Shaping a minibinder for the ribonuclease P protein

The target is the ribonuclease P protein component from Hyphomicrobiales: MPPEHPVRLTKRSEYLEVARGARTPRRGFLLQSIARRDGRSAEPDAAAPPRFGFTVTKKIGNAVERNRIRRRLKEAVRLEGAAAARPGTDHVLVGRRAALTQPFAELVADVVGAVRDPGGEGGGRGGRGARKRPVDG

The starting design is a 66-residue helical minibinder: QSWEERFEERLTNIAKSMSGKERMKFFERLLDDPSYSPAENNIILALYVKALPLYGSDEDVFGPDQ

In silico complex, binder last:
């Protein structure tokens, strides 16, 4: 049985921290992600679940369009994205207009790929040498 | 380095002198400007949403249904 609802980010400070992390652009969204780590906590038995937030700004579309984008992203995470994400990692999916019409199976695959292997962010952070070509985008 | 990094750096430097609300309006105007390429628009969006948790409305950050 798939998880009903992945754990959500609920605080503005959590969104702020994730925004400082890696950026992984895809056609229908920009993934922001950051490992939550403060290994001081001795809570190892239930590795902290991945958490998710969703941002679809007013500049992306009207209210109907934004609700549709938000809903499609939430569903992609619920169906497959959360299971693919690494524990102890926080995520914010920033909706982009293409998520309105991107075939849903592709959107799901993009979410899964982005949460499994975040990278390609434009900051020049020196990702592992695996970033050989700027083909994402 | 890359043109993306230079573009982002230029916008960040311009915005550095702005208050939070001014910064948000600045990026919003850029997002409304059709003269930016899709690649430039993606960078502007990334900068906008980086600032959004500090200065944006609850609806913009969290959406209408939490």
């Amino acid at each position: 049985m798939p998880p009903e609802h992945p754990v959500r980010l609920t605080k503005r400070s959590e969104y702020l921290e994730v925004a400082r992390g890696a950026r992984t652009p895809r056609r229908g969204f920009l993934l922001q992600s950051i490992a939550r780590r403060d290994g001081r906590s001795a809570e190892p038995d239930a590795a902290a679940p991945p958490r998710f937030g969703f941002t679809v700004t007013k500049k992306i579309g009207n209210a109907v369009e934004r609700n549709r984008i938000r809903r499609r992203l939430k569903e992609a995470v619920r169906l497959e994205g959360a299971a693919a994400a690494r524990p102890g990692t926080d995520h914010v999916l920033v909706g982009r207009r293409a998520a309105l019409t991107q075939p849903f199976a592709e959107l799901v695959a993009d979410v899964v790929g982005a949460v499994r292997d975040p990278g390609g962010e434009g900051g020049g952070r020196g990702g592992r040498g695996a970033r050989k070509r700027p083909v994402d985008g | 380095q890359s043109w993306e990094e230079r573009f982002e750096e230029r916008l960040t430097n311009i915005a550095k002198s702005m208050s939070g609300k001014e910064r948000m309006k600045f990026f919003e105007r850029l997002l409304d400007d059709p003269s930016y390429s899709p690649a430039e628009n993606n960078i502007i969006l990334a900068l906008y949403v980086k600032a959004l948790p500090l200065y944006g409305s609850d609806e913009d950050v969290f959406g209408p249904d939490q």

The site spans target helices, strands and loops. It is rich in positive charge, including Arg12, Arg23, Lys58, Lys59 and Arg96, and also offers the less polar Tyr15, Leu16 and Val94. All structures and binding effects here are computed, not measured. Each trial swaps binder residues in the baseline, the best design so far.

1. True or false: with Glu5→Met/Asp32→His/Ser57→Ala, the binder no longer binds as well as the baseline? True; predicted binding is far worse, and no reliable complex emerges. Glu5 has no steady contact and Ser57 only grazes target Arg12, but Asp32 forms a salt bridge with target Lys59. Losing that charge pair is a plausible cause, though the swaps cannot be separated.

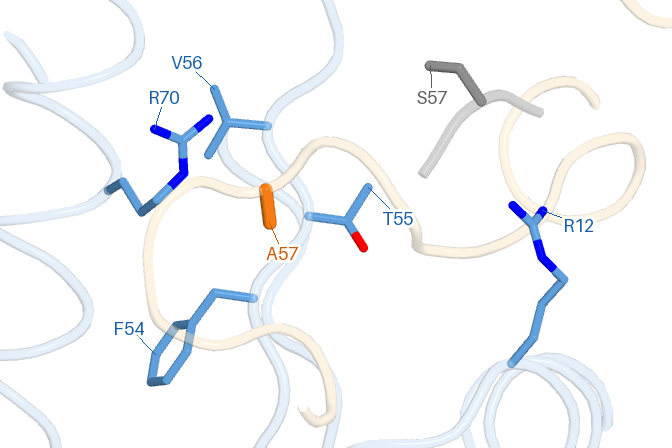
Ser57→Ala overlaid on the earlier pose near target Arg12 and Thr55, with the old side chain gray, the new one orange and target residues blue. These views use one predicted model apiece and draw its polar contacts as dashes; only those that persist from model to model count as bonds in the text.

2. What is your call on Ala46→Tyr: keep, cut or indifferent? Keep; modelled binding improves. In the binder's third helix, alanine rests against target Arg23. Tyrosine keeps that contact and reaches target Leu30, while binder Leu52 now meets target Thr57. The added packing probably helps, and this becomes the baseline.

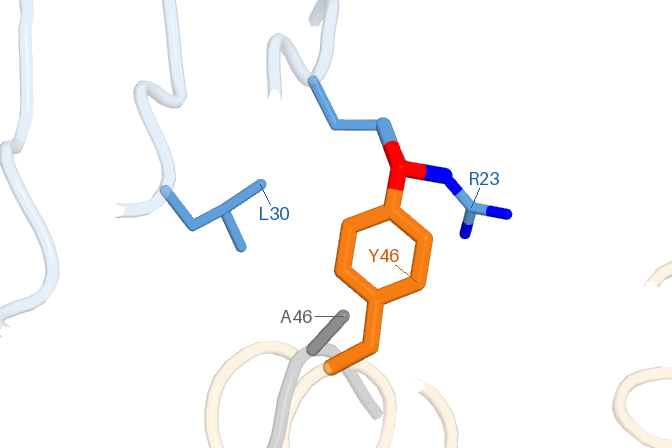
Ala46→Tyr beside target Arg23 and Leu30.

3. Is Ser2→Arg likely to gain or lose affinity? It is predicted to lose. Neither side chain at this end of the binder holds a steady contact. Binder Leu52 slips off target Thr57, but the contacts do not explain how so remote a swap does that.

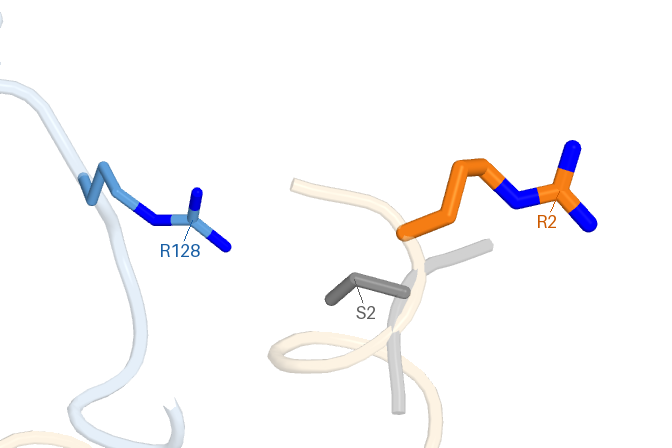
Ser2→Arg with target Arg128.

4. Is Leu45→Ala/Leu54→Phe/Phe62→Lys an improvement or a regression? A large predicted regression, with no dependable binding arrangement. In the baseline, Leu45 touches target Ile60, Leu54 meets target Leu16, and Phe62 lies against target Lys11, Arg12 and Tyr15. Lysine among those positive neighbors may be repelled, but all three packing positions change at once.

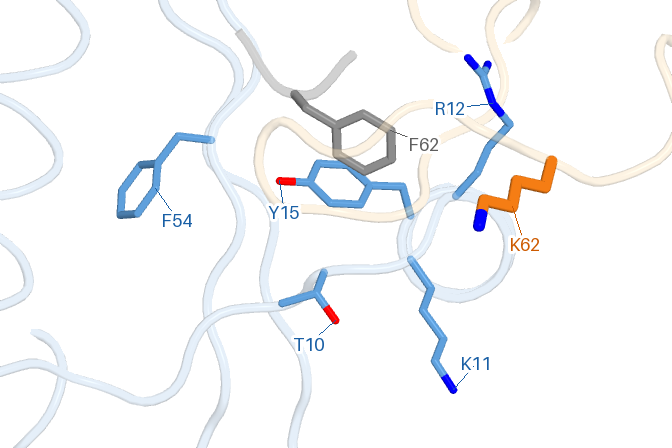
Phe62→Lys overlaid on the earlier pose near target Lys11, Arg12 and Tyr15.

5. Does Val49→Arg/Leu52→Phe/Gly56→Pro improve binding? No; it is predicted to be far worse, and the model cannot place the binder confidently. Val49 and Leu52 normally sit against target Val94 and Thr57, respectively, while the backbone of Gly56 hydrogen-bonds to target Arg12. Bulkier side chains could crowd the interface, and proline could distort the loop.

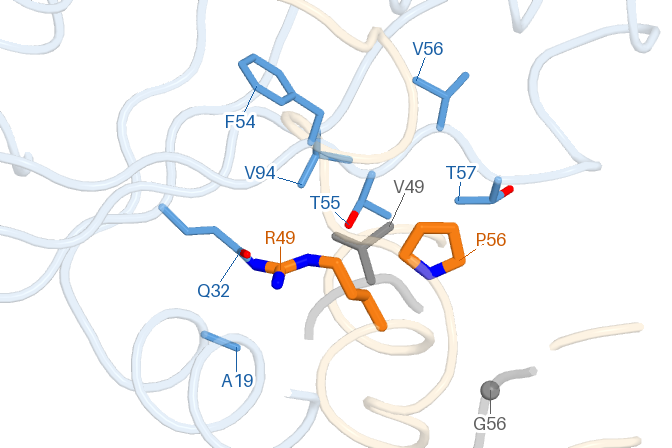
Val49→Arg/Gly56→Pro overlaid on the earlier pose near target Thr55, Thr57 and Val94.

6. True or false: Leu45→Val/Ser57→Arg/Glu59→Asp binds less well than the baseline? True, by a wide computed margin, with no trustworthy complex. The swaps shorten the side chain touching target Ile60, put a positive charge near target Arg12, and shorten the acid paired with target Lys58. Any of these might be responsible.

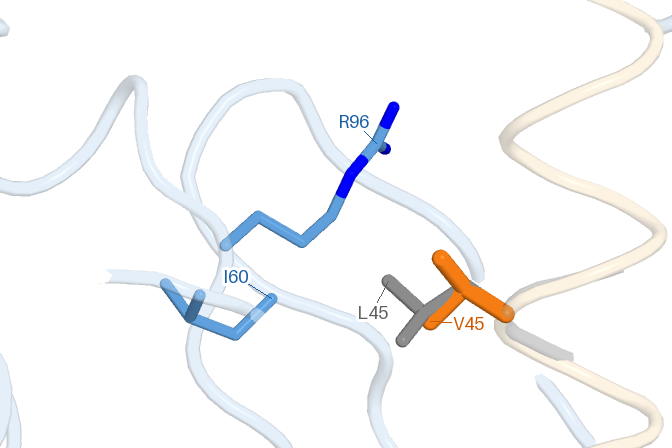
Leu45→Val overlaid on the earlier pose near target Ile60 and Arg96.

7. Would you keep Tyr48→Asp, cut it, or call it indifferent? Cut; predicted binding falls sharply, and the binder finds no convincing position. Tyr48, in the third helix, lies against target Thr57 and Lys59. This particular baseline may rely on that packing, even though an acid would seem to suit a nearby lysine.

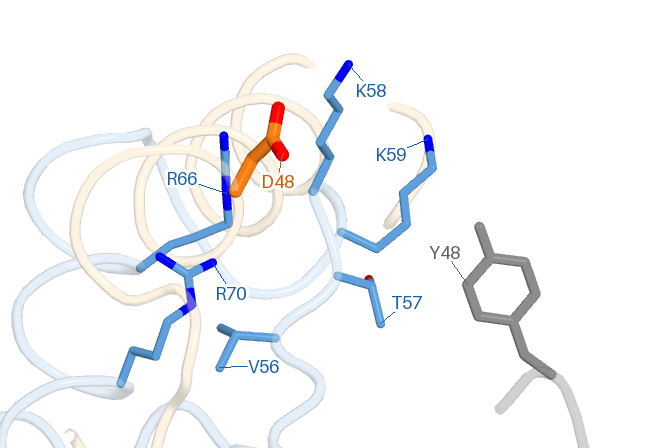
Tyr48→Asp overlaid on the earlier pose near target Thr57, Lys58 and Lys59.

8. Should Asn42→Trp gain or lose affinity? A heavy loss is expected, with no reliable complex. From the third helix, Asn42 hydrogen-bonds to target Arg96. Tryptophan is much larger and lacks the amide oxygen that can accept such a bond, so both size and chemistry probably count against it.

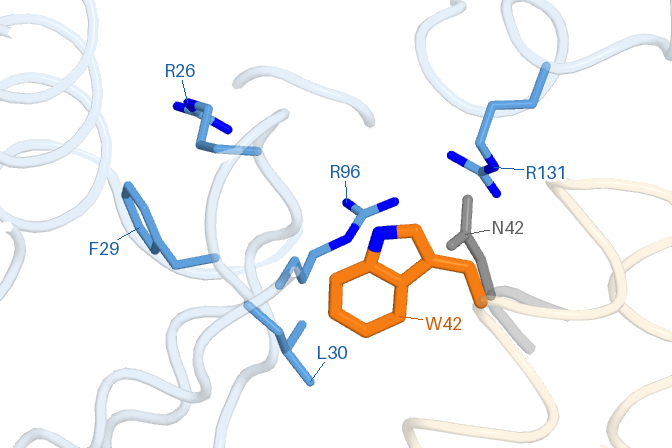
Asn42→Trp overlaid on the earlier pose near target Leu30 and Arg96.

9. For binding, is Glu8→Gln/Glu28→Gln/Glu59→Asp a step forward or back? A long step back in the prediction, which settles on no clear arrangement. Glu8 pairs with target Arg23, Glu28 rests against target Lys59, and Glu59 pairs with target Lys58. Removing two negative charges and shortening a third acid plausibly weakens attraction to this basic surface.

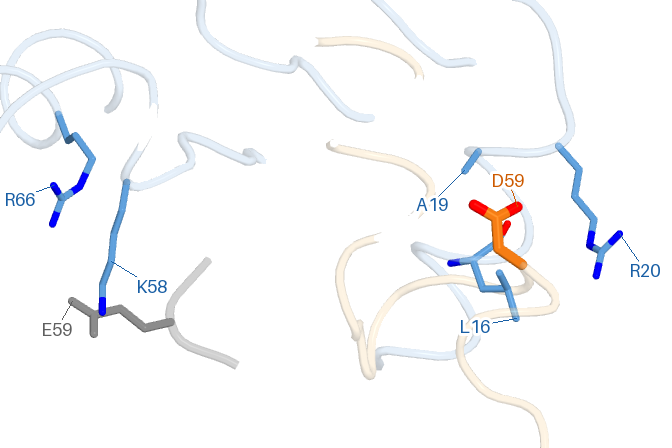
Glu59→Asp overlaid on the earlier pose near target Lys58 and Arg66.

10. Does Tyr48→Trp/Asp60→Ile/Val61→Ile represent an improvement? No, a large modelled regression, without a credible complex. Besides enlarging the ring against target Thr57 and Lys59, it alters the fourth helix. There Asp60 hydrogen-bonds to the backbone of target Lys58, and Val61 touches target Tyr15 and makes a backbone bond to target Thr55. Isoleucine's side chain cannot hydrogen-bond as aspartate's does, but no single swap is isolated.

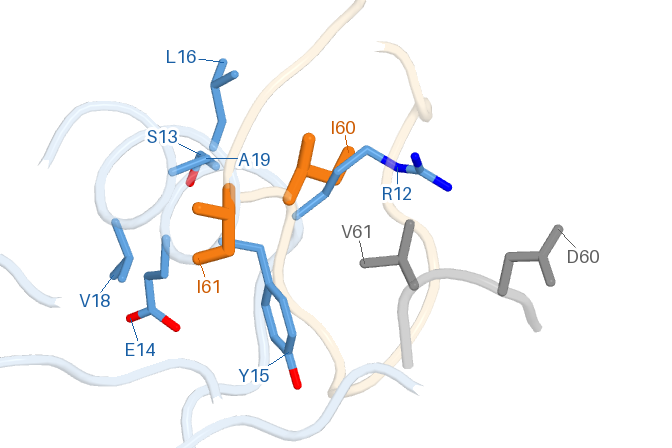
Asp60→Ile/Val61→Ile overlaid on the earlier pose near target Arg12, Tyr15 and Leu16.

11. True or false: Pro53→Ile binds less well than the baseline? False; it is predicted to bind far better and becomes the baseline. Like proline, isoleucine packs against target Tyr15 and Leu16 and makes a backbone hydrogen bond to target Arg12. It may fill this patch better, or steady the third helix by restoring the backbone NH that proline lacks. Along that helix, Asn42 gains target Pro25, Leu45 gains target Leu30, and Tyr46 trades Leu30 for a bond to the backbone of target Ala19. Binder Asp60 loses its bond to the target Lys58 backbone.

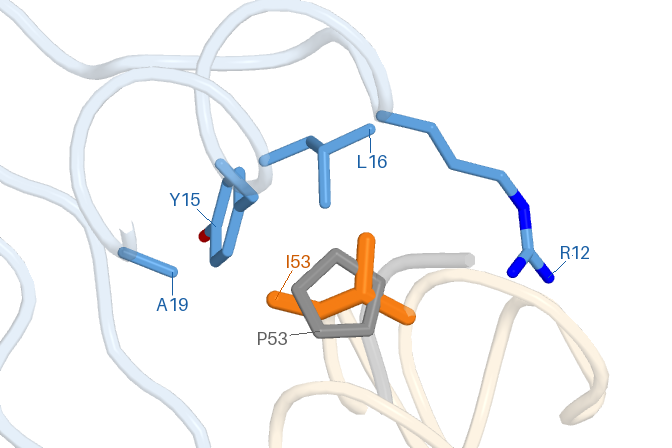
Pro53→Ile beside target Arg12, Tyr15 and Leu16.

12. Keep, cut or indifferent for Leu45→Arg/Leu54→Val/Val61→Ile? Cut; computed binding is much worse. Leu45 nestles among target Leu30, Val94 and Arg96, whereas arginine only brushes target Thr57 and Ile60. Val54 retains target Leu16 and adds a backbone bond to target Arg12, but Ile61 loses the backbone bond to target Thr55. Binder Asn42 also leaves target Pro25. Lost hydrophobic packing at 45 is a likely contributor.

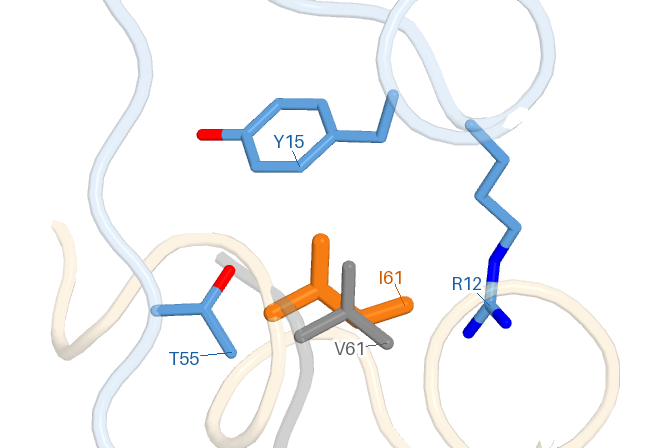
Val61→Ile beside target Arg12, Tyr15 and Thr55.

13. On the present baseline, is Tyr48→Asp likely to gain or lose affinity? Likely neither; predicted affinity holds, and the baseline stays. Aspartate touches target Thr57 as tyrosine does, and binder Asp32 gains packing with target Lys59. The swap that is so costly in trial 7 is tolerated here, perhaps because Ile53 secures the interface.

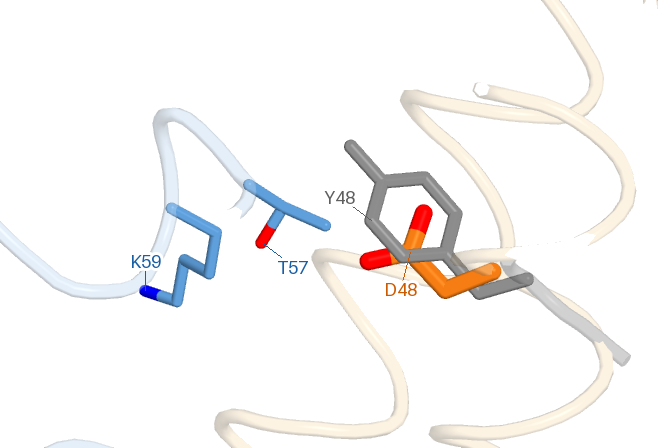
Tyr48→Asp beside target Thr57 and Lys59.

14. Is Glu4→Lys/Tyr46→Ala/Tyr48→Asp an improvement or a regression? A predicted improvement, and the new baseline. Glu4 has no steady partner, but Lys4 forms a salt bridge with target Glu121. Ala46 keeps target Arg23 while giving up the bond to target Ala19, and Asp48 adds a hydrogen bond to target Thr57. Binder Ile53, Asp60 and Pro64 gain contacts with target Arg12, Arg70 and Asn67, respectively, while binder Val61 leaves target Tyr15. Since Tyr48→Asp alone is neutral, the gain seems to need one or both of the other swaps.

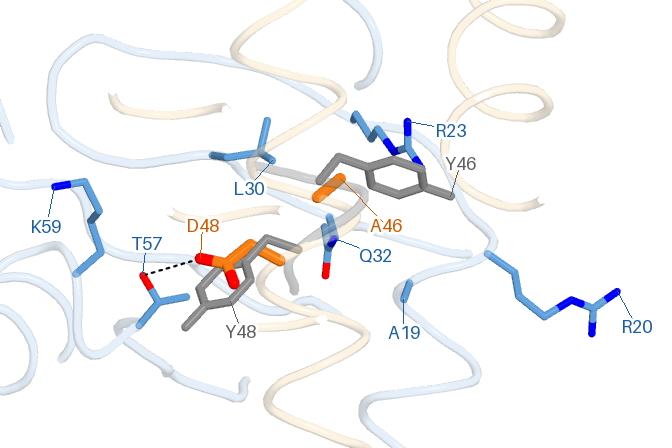
Tyr46→Ala/Tyr48→Asp near target Ala19, Arg23 and Thr57.

15. Does Asp60→Lys improve binding? No; the prediction is far worse. Asp60 now forms a salt bridge with target Lys58 and a backbone hydrogen bond to target Arg70. Lysine loses both and merely skims target Val56 and Arg70, probably because its positive charge is repelled here.

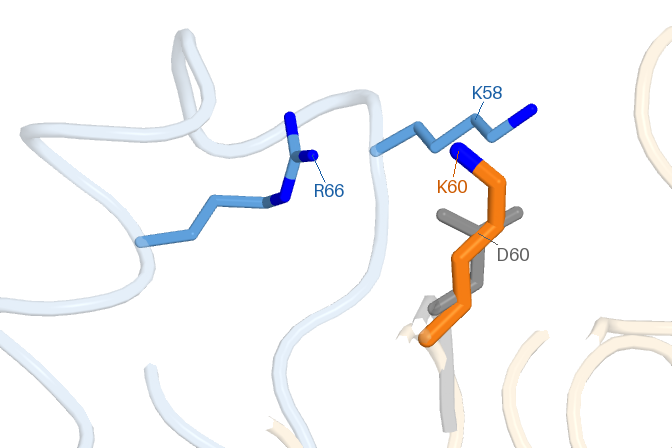
Asp60→Lys near target Lys58 and Arg66.

16. True or false: Val61→Phe binds less well than the baseline? True, as modelled. The ring packs against target Arg12 and Tyr15, but the backbone bond to target Thr55 disappears, as it does with isoleucine. Binder Val49 and Leu52 gain contacts, while binder Asp60 loses its bond to target Arg70 and Phe62 leaves target Lys11. Extra bulk seems to displace the fourth helix.

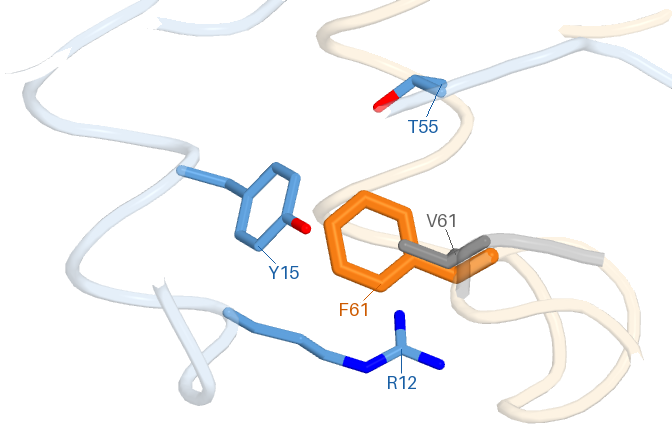
Val61→Phe beside target Arg12, Tyr15 and Thr55.

17. What is your call on Lys4→Phe/Ile43→His/Glu59→Val: keep, cut or indifferent? Cut; predicted binding worsens. His43 hydrogen-bonds to target Arg23, which isoleucine only grazes, but Phe4 forfeits the salt bridge with target Glu121. Position 59 stays in faint contact with target Arg70 while losing its charge. The two lost charges may outweigh the new bond.

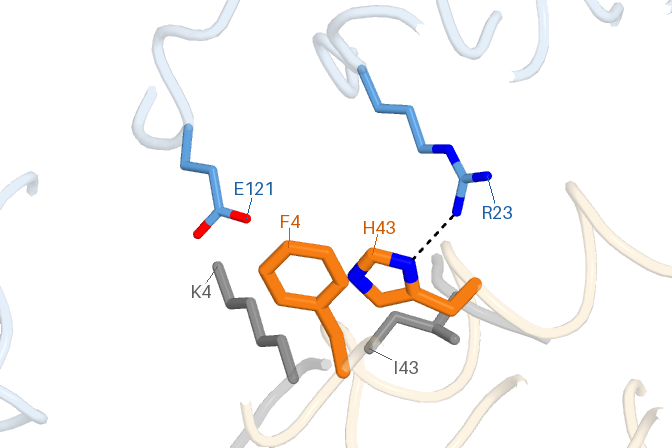
Lys4→Phe/Ile43→His with target Arg23 and Glu121.

The best design comes from trial 14. It differs from the start by Glu4→Lys/Tyr48→Asp/Pro53→Ile and is predicted to bind far better, with a confidently modelled interface: QSWKERFEERLTNIAKSMSGKERMKFFERLLDDPSYSPAENNIILALDVKALILYGSDEDVFGPDQ

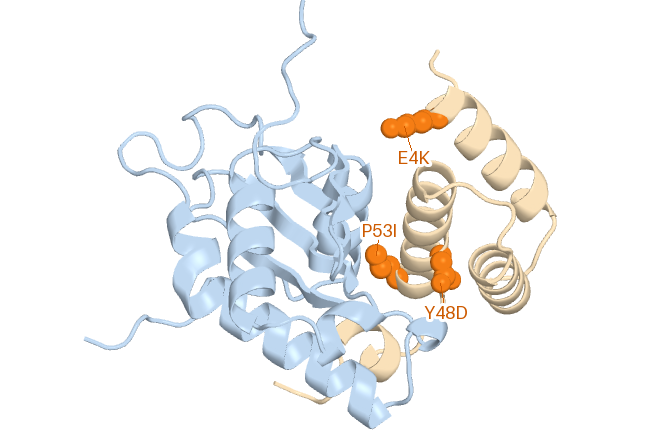
The final complex, with the target pale blue, the binder pale orange and side chains that differ from the start as orange spheres.

The predictions favor a largely hydrophobic face on the binder's third helix. Ile53, the largest single gain, meets target Tyr15 and Leu16, while Leu45, Val49, Leu52 and Leu54 cover target Leu30, Val94, Thr57 and Leu16. Binder Asn42 supplies a small polar partner for target Arg96. Position 46 accommodates alanine or tyrosine, and position 48 accepts aspartate once Ile53 is present.

Around this core, the models favor complementary charges: binder Glu8 with target Arg23, Asp32 with target Lys59, Asp58 with target Arg12, Asp60 with target Lys58, and possibly Lys4 with target Glu121. Binder Gly56 and Val61 make backbone bonds to target Arg12 and Thr55, and Phe62 packs by target Tyr15. Single swaps argue against positive charge at binder positions 2 and 60, and against large rings at 42 and 61. Combined swaps suggest, less firmly, avoiding lost acids and charged residues in the hydrophobic core.